Nanobody design against a DUF86 domain-containing protein

The target, a DUF86 domain-containing protein from Methanosarcina acetivorans: MRQEVIDKLELLEGYIAVLKDLQQYSFEEIEQNYVLRGAVERYLQISLECMLDIGEIIISMEKIKRPQSYKEIFRTLGENGILPETFARKIEPAVGFRNILVHMYAKVEVDKLYEKLQNGIEDMEDFIEYVARFLAERED

The starting nanobody, numbered sequentially along its chain: EVQLVESGGGLVQAGESLRLSCAASGSTAKAYFMGWYRQPPGKQREGVAAIFRSGLAIYAESVKGRFAISKANAKNTVYLQMNSLRPEDTAVYYCKVFIGFQTYWGQGTQVTVSS

Co-folded model of the target and the binder:
């Protein structure tokens, strides 16, 4: 399970690198190019799913009561000291955005997509840092 | 394309130290994660240590307190300081970098610890 978290942190860092390359495109380029927009959507989605997967693995590894839904994963990590509670609360709405990306049938507004691309990556980097710190401080 | 070359392995006595180096061709400044793995004789490859871009390091329980991973980004080099070596640390040690969704492994360097 510890190695499984490390492997997913590697994947998440890879996804973030792609998203950073995509940050170089303007709003208009993303709006006008459905292939480019699809790439932004896909990499935001799989990055968020990777974060949730990491959360689920840690919850199982720490023998914490499994939450009933994805919505509670980040909150549960915050309540149990894996993430700072203020940070967990800050990123909790990302589950809603991920649900839109997964279940969307043309519901994703390009301006929201662009905003998440430009402003959401730092939170993903912070998530990696907090999880890595948790692993480093854990003796198991 | 990234190529990794390990060095610093050898034969040592139990309780001695070695320092492994992993030199990368090309820049690894964008790599978020670099690590050391080892394959003991007749066993599967196992994780030893990893270092994040921030400099934060994580270790396998069996090496905690004895090994230290570090990196010098300006030299594209990752180090593994191995102290208080034990016969159980005998393995081929590999450097790994994950960048651009491709995993790059070095060819490995043999570490042999005699009792």
């Amino acid at each position: 399970m510890r190695q499984e978290v490390i492997d997913k942190l590697e994947l998440l860092e890879g996804y973030i690198a792609v998203l950073k390359d995509l940050q170089q495109y303007s709003f208009e380029e993303i709006e006008q190019n459905y292939v480019l927009r699809g790439a932004v959507e896909r990499y935001l989605q799989i990055s968020l799913e990777c974060m949730l997967d990491i959360g689920e693995i840690i919850i199982s590894m720490e023998k914490i009561k499994r939450p009933q839904s994805y919505k509670e994963i980040f909150r549960t990590l915050g309540e149990n000291g894996i993430l700072p509670e203020t940070f967990a609360r800050k990123i909790e709405p990302a589950v809603g955005f991920r649900n839109i990306l997964v279940h969307m049938y043309a519901k994703v507004e390009v301006d929201k997509l662009y905003e998440k691309l430009q402003n959401g990556i730092e939170d993903m980097e912070d998530f990696i840092e907090y999880v890595a710190r948790f692993l480093a401080e854990r003796e198991d | 394309e990234v190529q990794l070359v390990e060095s610093g392995g050898g034969l040592v006595q139990a309780g001695e130290s070695l320092r492994l180096s992993c030199a990368a061709s090309g820049s690894t400044a964008k790599a978020y994660f670099m690590g050391w793995y080892r394959q003991p004789p007749g066993k599967q490859r196992e994780g030893v240590a990893a270092i994040f871009r921030s400099g934060l390091a994580i270790y396998a329980e069996s090496v905690k307190g004895r090994f230290a991973i570090s990196k010098a980004n300006a030299k594209n080099t990752v180090y593994l300081q191995m102290n208080s070596l034990r016969p159980e640390d005998t393995a081929v040690y590999y450097c790994k970098v994950f960048i651009g969704f491709q995993t790059y492994w070095g060819q490995g360097t043999q570490v042999t610890v005699s009792s």

Every structure and binding outcome here is a computed prediction, and none has been measured.

1. What happens when we mutate the binder's phenylalanine 52 to tyrosine, in CDR2? The variant is predicted to bind worse. Phe52 rests against the target's Leu9 and Ala132, whereas Tyr52 yields no reliable pose. An added hydroxyl may fit poorly on this nonpolar patch.

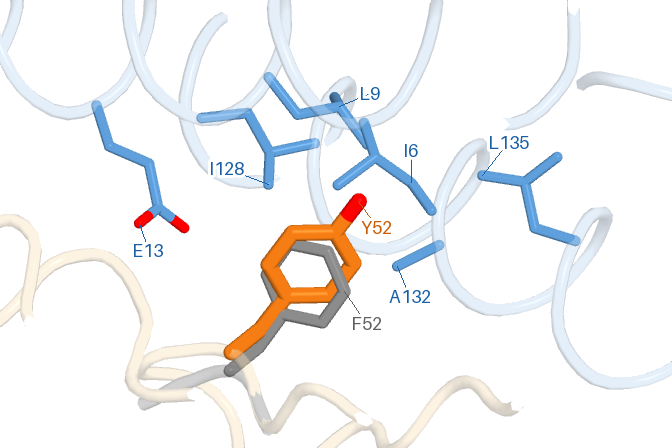
Phenylalanine 52 to tyrosine, overlaid on the earlier pose near Leu9 and Ala132, with the old side chain gray, the new one orange and target residues blue. Dashes in these pictures mark polar contacts in a single prediction; only those that persist from model to model count as bonds in the text.

2. How do arginine 53 to lysine and leucine 56 to isoleucine fare in CDR2? The pair is predicted to bind better and becomes the running best. Lys53 keeps the salt bridge to target Glu125, and its backbone gains a hydrogen bond to Glu13. Ile56 packs against Glu129 as well as Ala132 and Arg133, although binder Ser54 loses its hydrogen bond to Glu129. Either mutation could be responsible.

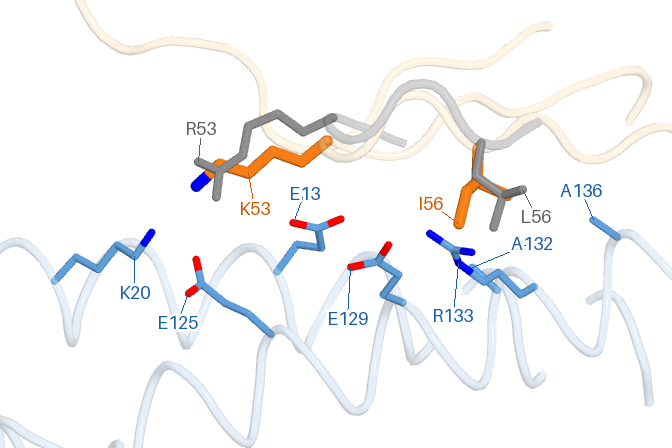
Arginine 53 to lysine and leucine 56 to isoleucine, with target Glu13, Glu125, Glu129 and Arg133.

3. What about lysine 53 to arginine with isoleucine 58 to leucine? The score is about level, so the running best stands. Arg53 forms a salt bridge with target Glu13 instead of Glu125, while binder Tyr32 stops packing on Glu13. In CDR2, Leu58 covers Ile6, Leu135 and Ala136 just as isoleucine does, suggesting an even exchange.

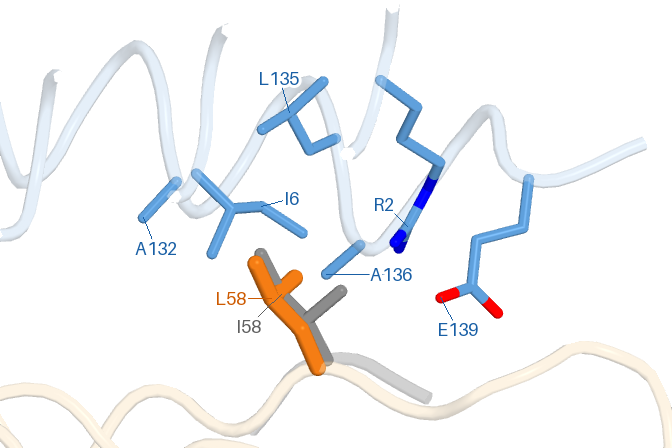
Isoleucine 58 to leucine, with target Ile6, Leu135 and Ala136.

4. Suppose we take isoleucine 58 to phenylalanine and, in CDR3, phenylalanine 98 to asparagine? Predicted binding is essentially unchanged, and neither is kept. The pose shifts, and the larger Phe58 also reaches target Arg2 and Ala132. Asn98 trades packing on Glu10 and Leu11 for a hydrogen bond to Glu10. Gains and losses may cancel.

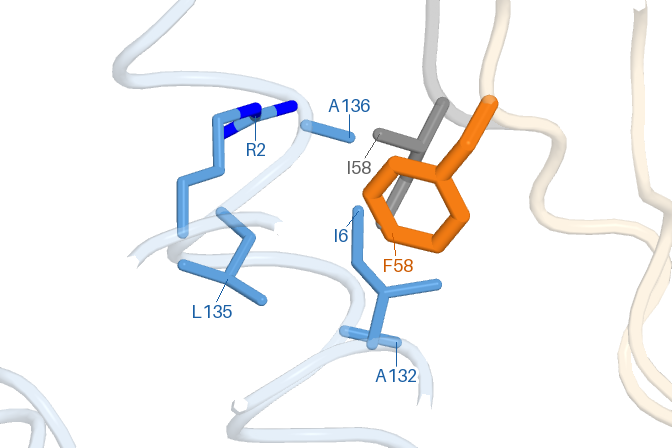
Isoleucine 58 to phenylalanine, with target Arg2, Ile6, Ala132 and Leu135.

5. Where does tyrosine 32 to aspartate, in CDR1, lead alongside isoleucine 58 to valine? This design is inferior by the score. Tyr32 lies against target Glu13 and Ala17, whereas Asp32 brings a negative charge close to Glu13. The shorter Val58 loses Leu135. Repulsion and reduced packing are both plausible costs.

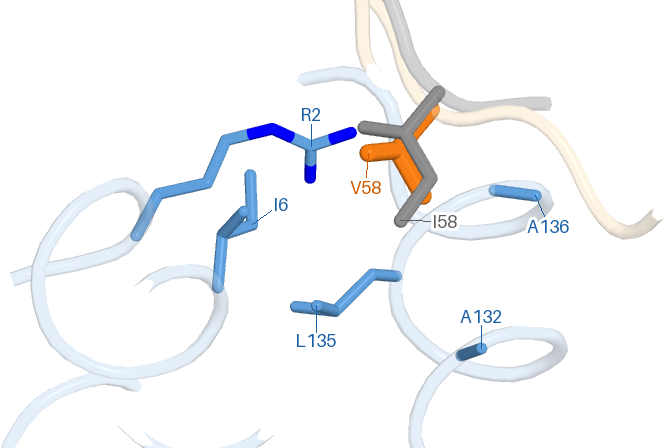
Isoleucine 58 to valine, with target Ile6, Leu135 and Ala136.

6. And phenylalanine 52 to valine, on its own? It is predicted to bind better, giving a new running best. Val52 keeps target Ala132 but gives up Leu9, so added contact does not explain the gain. Perhaps a compact side chain sits more comfortably here than a ring.

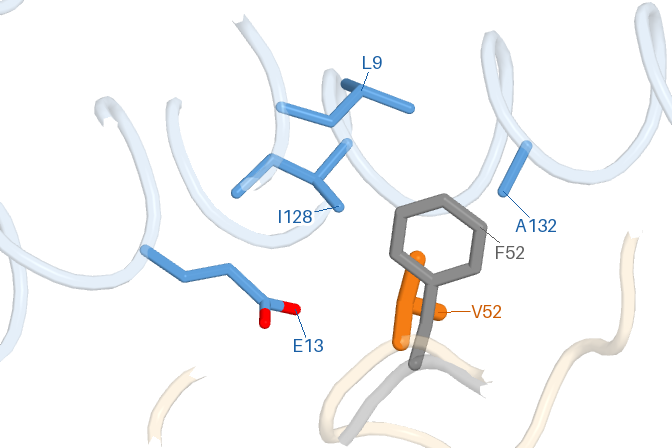
Phenylalanine 52 to valine, with target Leu9, Ile128 and Ala132.

7. What follows from tyrosine 59 to phenylalanine, in CDR2, plus phenylalanine 98 to isoleucine? Predicted binding is far worse. Residue 59 keeps its backbone hydrogen bond to target Arg2. Ile98 holds Glu10 but loses Leu11, and binder Phe33 loses Ile6. Lost nonpolar packing may contribute, though the two mutations cannot be separated.

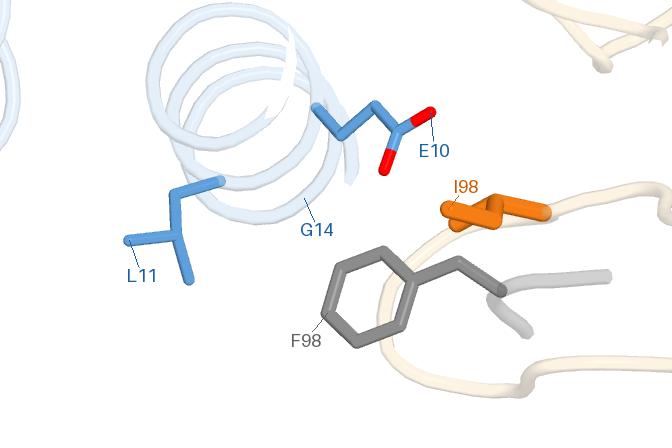
Phenylalanine 98 to isoleucine, with target Glu10, Leu11 and Gly14.

8. How does the binder take tyrosine 59 to asparagine with phenylalanine 101 to serine, in CDR3? By the score, the pair is inferior. The backbone bond to target Arg2 again survives. Phe101 lies across Gly14, Tyr15 and Val18, while Ser101 makes no lasting contact, probably leaving that patch exposed. The binder's Tyr37 also loses its hydrogen bond to target Gln3.

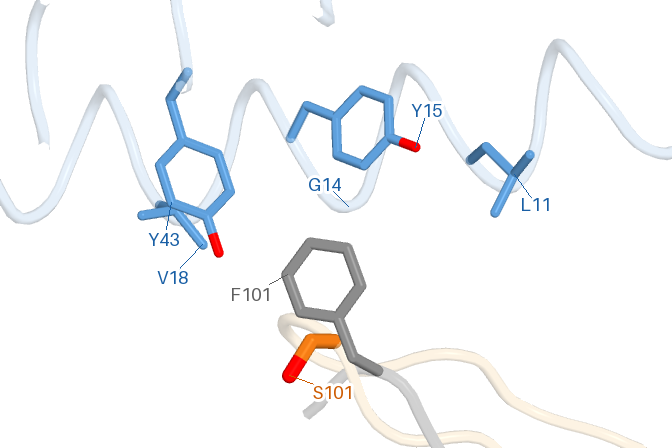
Phenylalanine 101 to serine, with target Gly14, Tyr15 and Val18.

9. What does glutamine 102 to arginine do in CDR3? The score hardly moves, and the mutation is not carried forward. Neither side chain touches the target consistently, so the new charge seems to have no partner.

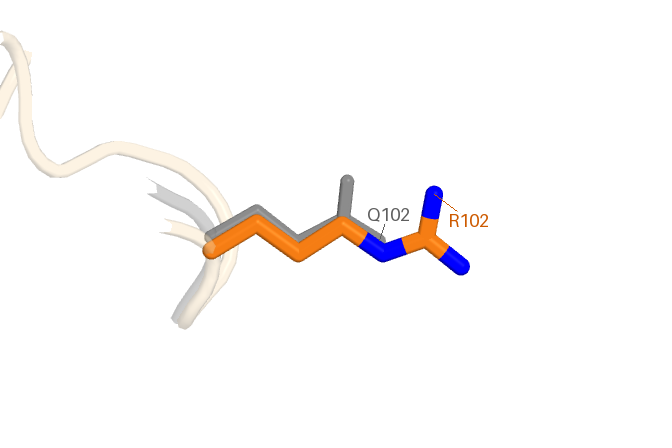
Glutamine 102 to arginine, with no target residue near enough to draw.

10. Now consider CDR1: what of tyrosine 32 to asparagine and phenylalanine 33 to tyrosine? The variant is predicted to bind far worse. Before the change, Tyr32 covers target Glu13 and Ala17, and Phe33 covers Ile6, Leu9 and Glu10. Afterward there is no dependable pose, so we can only suspect the lost ring at 32 or the added hydroxyl at 33.

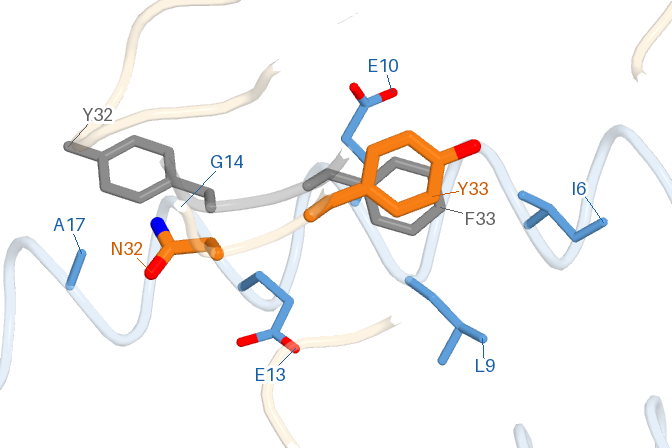
Tyrosine 32 to asparagine and phenylalanine 33 to tyrosine, with target Ile6, Leu9, Glu10, Glu13 and Ala17.

11. What would you expect from phenylalanine 98 to glutamate? It is far inferior by the score. Phe98 packs against target Glu10 and Leu11, and Glu98 cannot be placed with confidence. An acid beside Glu10 would probably be repelled, a penalty that the neutral asparagine of step 4 avoids.

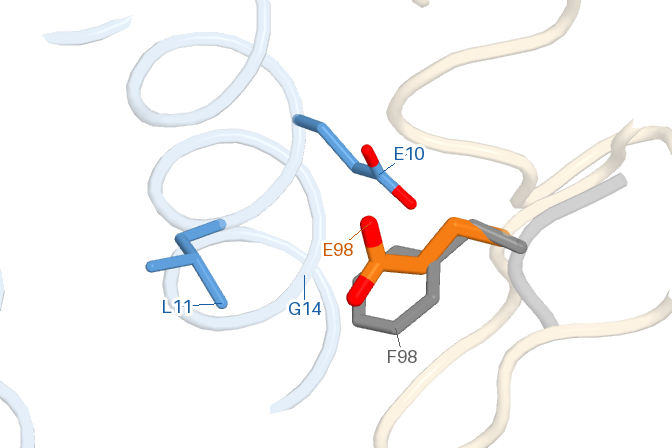
Phenylalanine 98 to glutamate, overlaid on the earlier pose beside target Glu10 and Leu11.

12. How do valine 52 to leucine and alanine 57 to histidine compare with the running best? They are predicted to bind worse. Val52 packs on target Ala132, but Leu52 only grazes it, Leu9 and Glu13. CDR2 residue 57 just brushes Ala136 in either form. A poorer fit at 52 would agree with step 6, though histidine may share the cost.

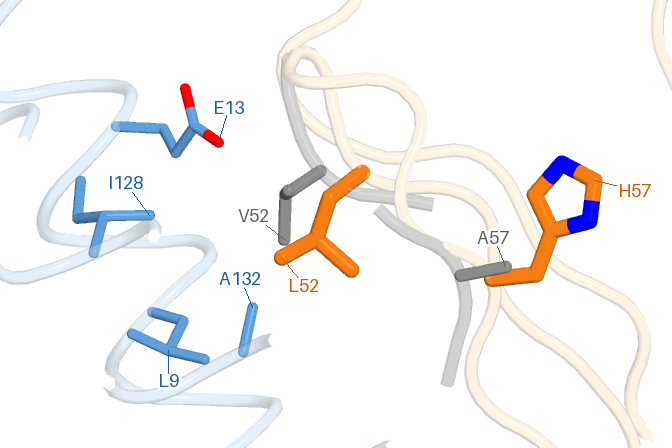
Valine 52 to leucine and alanine 57 to histidine, with target Leu9, Glu13 and Ala132.

13. What comes of lysine 53 to tyrosine with alanine 57 to isoleucine? The design is predicted to bind far worse. In the running best, Lys53 bonds to target Glu13 through its backbone and sits near the like-charged Lys20, while Ala57 skims Ala136. The variant has no trustworthy pose, leaving open whether lost charge or added bulk matters.

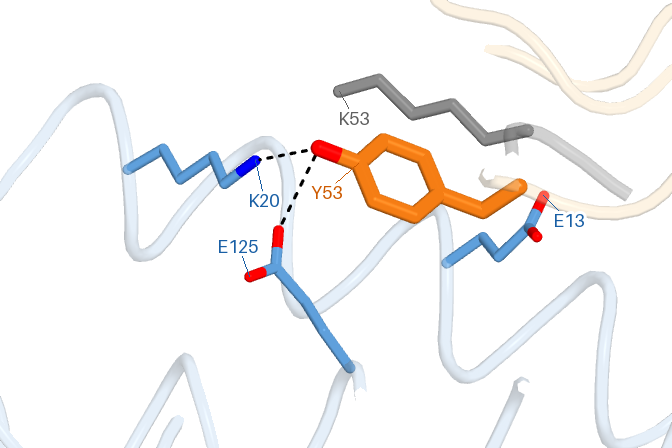
Lysine 53 to tyrosine, with target Glu13, Lys20 and Glu125.

14. And if we combine serine 54 to threonine, in CDR2, with phenylalanine 101 to glycine? The score rates this far inferior, and no convincing pose emerges. Ser54 only lightly touches target Glu13 and Glu129, so the likelier cause is removing Phe101 from Gly14, Tyr15 and Val18. Glycine may also loosen the loop.

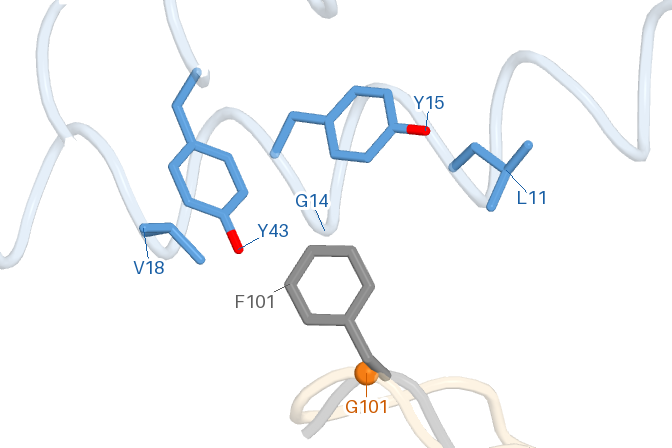
Phenylalanine 101 to glycine, overlaid on the earlier pose near target Gly14, Tyr15 and Val18.

15. What is the effect of tyrosine 32 to glutamine together with tyrosine 59 to glutamine? Predicted binding is much worse, with the pose uncertain. The backbone bond from 59 to target Arg2 has survived other side chains, so suspicion falls more on losing Tyr32's ring from Glu13 and Ala17.

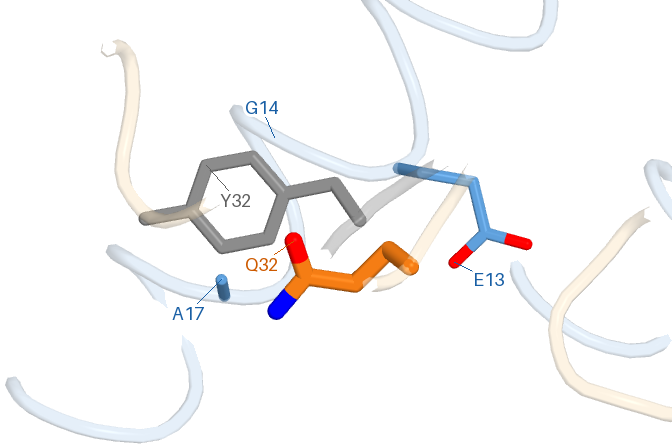
Tyrosine 32 to glutamine, with target Glu13, Gly14 and Ala17.

16. Where do phenylalanine 33 to asparagine and phenylalanine 98 to tyrosine leave us? The result is far inferior by the score. Both new residues still touch target Glu10, but Asn33 loses Ile6 and Leu9, and Tyr98 loses Leu11. These more polar side chains apparently leave the nonpolar surface poorly covered.

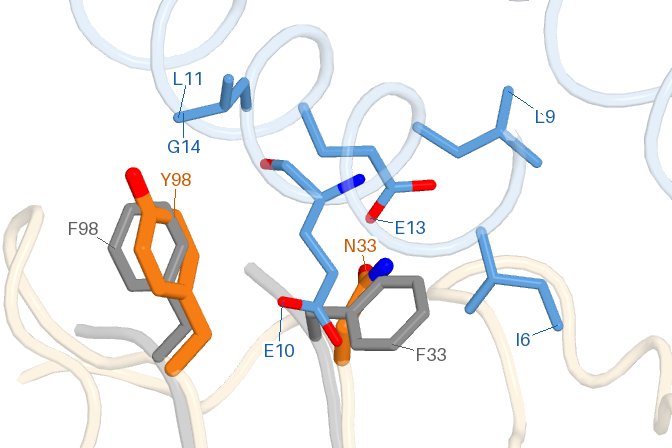
Phenylalanine 33 to asparagine and phenylalanine 98 to tyrosine, with target Ile6, Leu9, Glu10 and Leu11.

17. How about phenylalanine 33 to glutamate with isoleucine 56 to serine? This pair is predicted to bind far worse, and it adopts a different pose. Glu33 leaves target Ile6, Leu9 and Glu10 and merely brushes Arg133 and Ala136. Ser56 loses the packing on Glu129, Ala132 and Arg133. Repulsion from Glu10 may help drive the move.

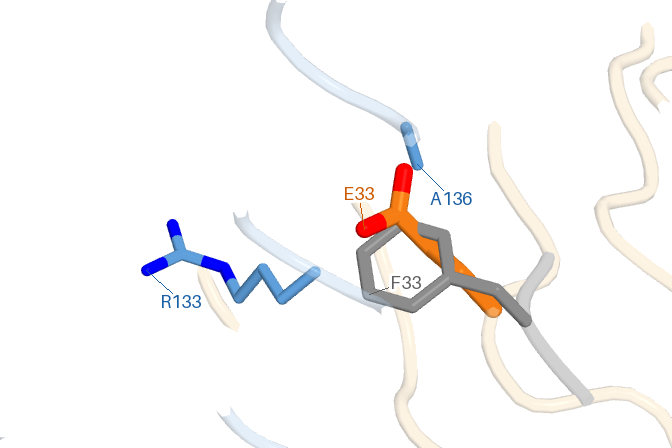
Phenylalanine 33 to glutamate, with the old binder overlaid on the new pose near target Arg133 and Ala136.

18. What do alanine 31 to proline and phenylalanine 33 to methionine bring to CDR1? The pair is superior by the score and becomes the running best. Met33 keeps target Leu9 and Glu10 but not Ile6, and residue 31 makes no sustained contact before or after. The contacts do not explain the gain, though proline might stiffen the loop or flexible methionine might fit more easily.

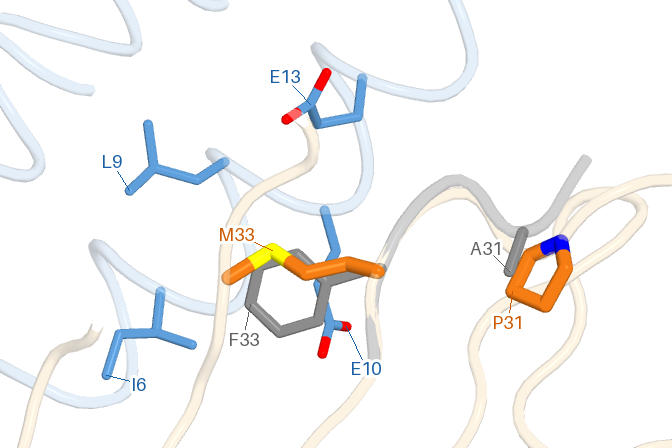
Alanine 31 to proline and phenylalanine 33 to methionine, with target Ile6, Leu9 and Glu10.

The best design overall carries Pro31, Met33, Val52, Lys53 and Ile56, from steps 2, 6 and 18. It has a confidently modelled interface and is predicted to bind far better than the start.

Its sequence is: EVQLVESGGGLVQAGESLRLSCAASGSTAKPYMMGWYRQPPGKQREGVAAIVKSGIAIYAESVKGRFAISKANAKNTVYLQMNSLRPEDTAVYYCKVFIGFQTYWGQGTQVTVSS

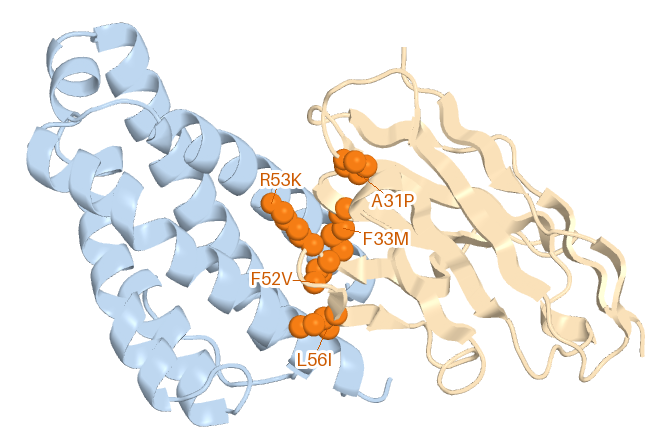
The final complex, with the target pale blue, the binder pale orange and side chains that differ from the start as orange spheres.

So what does this target want? The predictions favor nonpolar cover for its helices, with binder Tyr32 over Glu13 and Ala17, methionine or phenylalanine at 33 over Leu9, Phe98 over Leu11, and Phe101 over Gly14, Tyr15 and Val18. In CDR2 they favor a compact valine at 52 against Ala132, isoleucine at 56 along Glu129 and Arg133, and a hydrophobic residue at 58 long enough to reach Leu135.

Polar contacts complete the modelled interface. Binder Lys96 pairs with target Asp7 and Glu10, and the backbones of Lys53 and Tyr59 bond to Glu13 and Arg2. In the framework, Tyr37 bonds to Gln3, and Lys64 to the backbone of Ala136 and Arg138. Lysine or arginine appears to suit 53.

The predictions disfavor acids facing the target's Glu10 and Glu13, tyrosine at 52, and designs that lose the ring at 32 or 101. Many of these preferences rest on paired mutations, so the clearest are valine over phenylalanine or tyrosine at 52, and no glutamate at 98.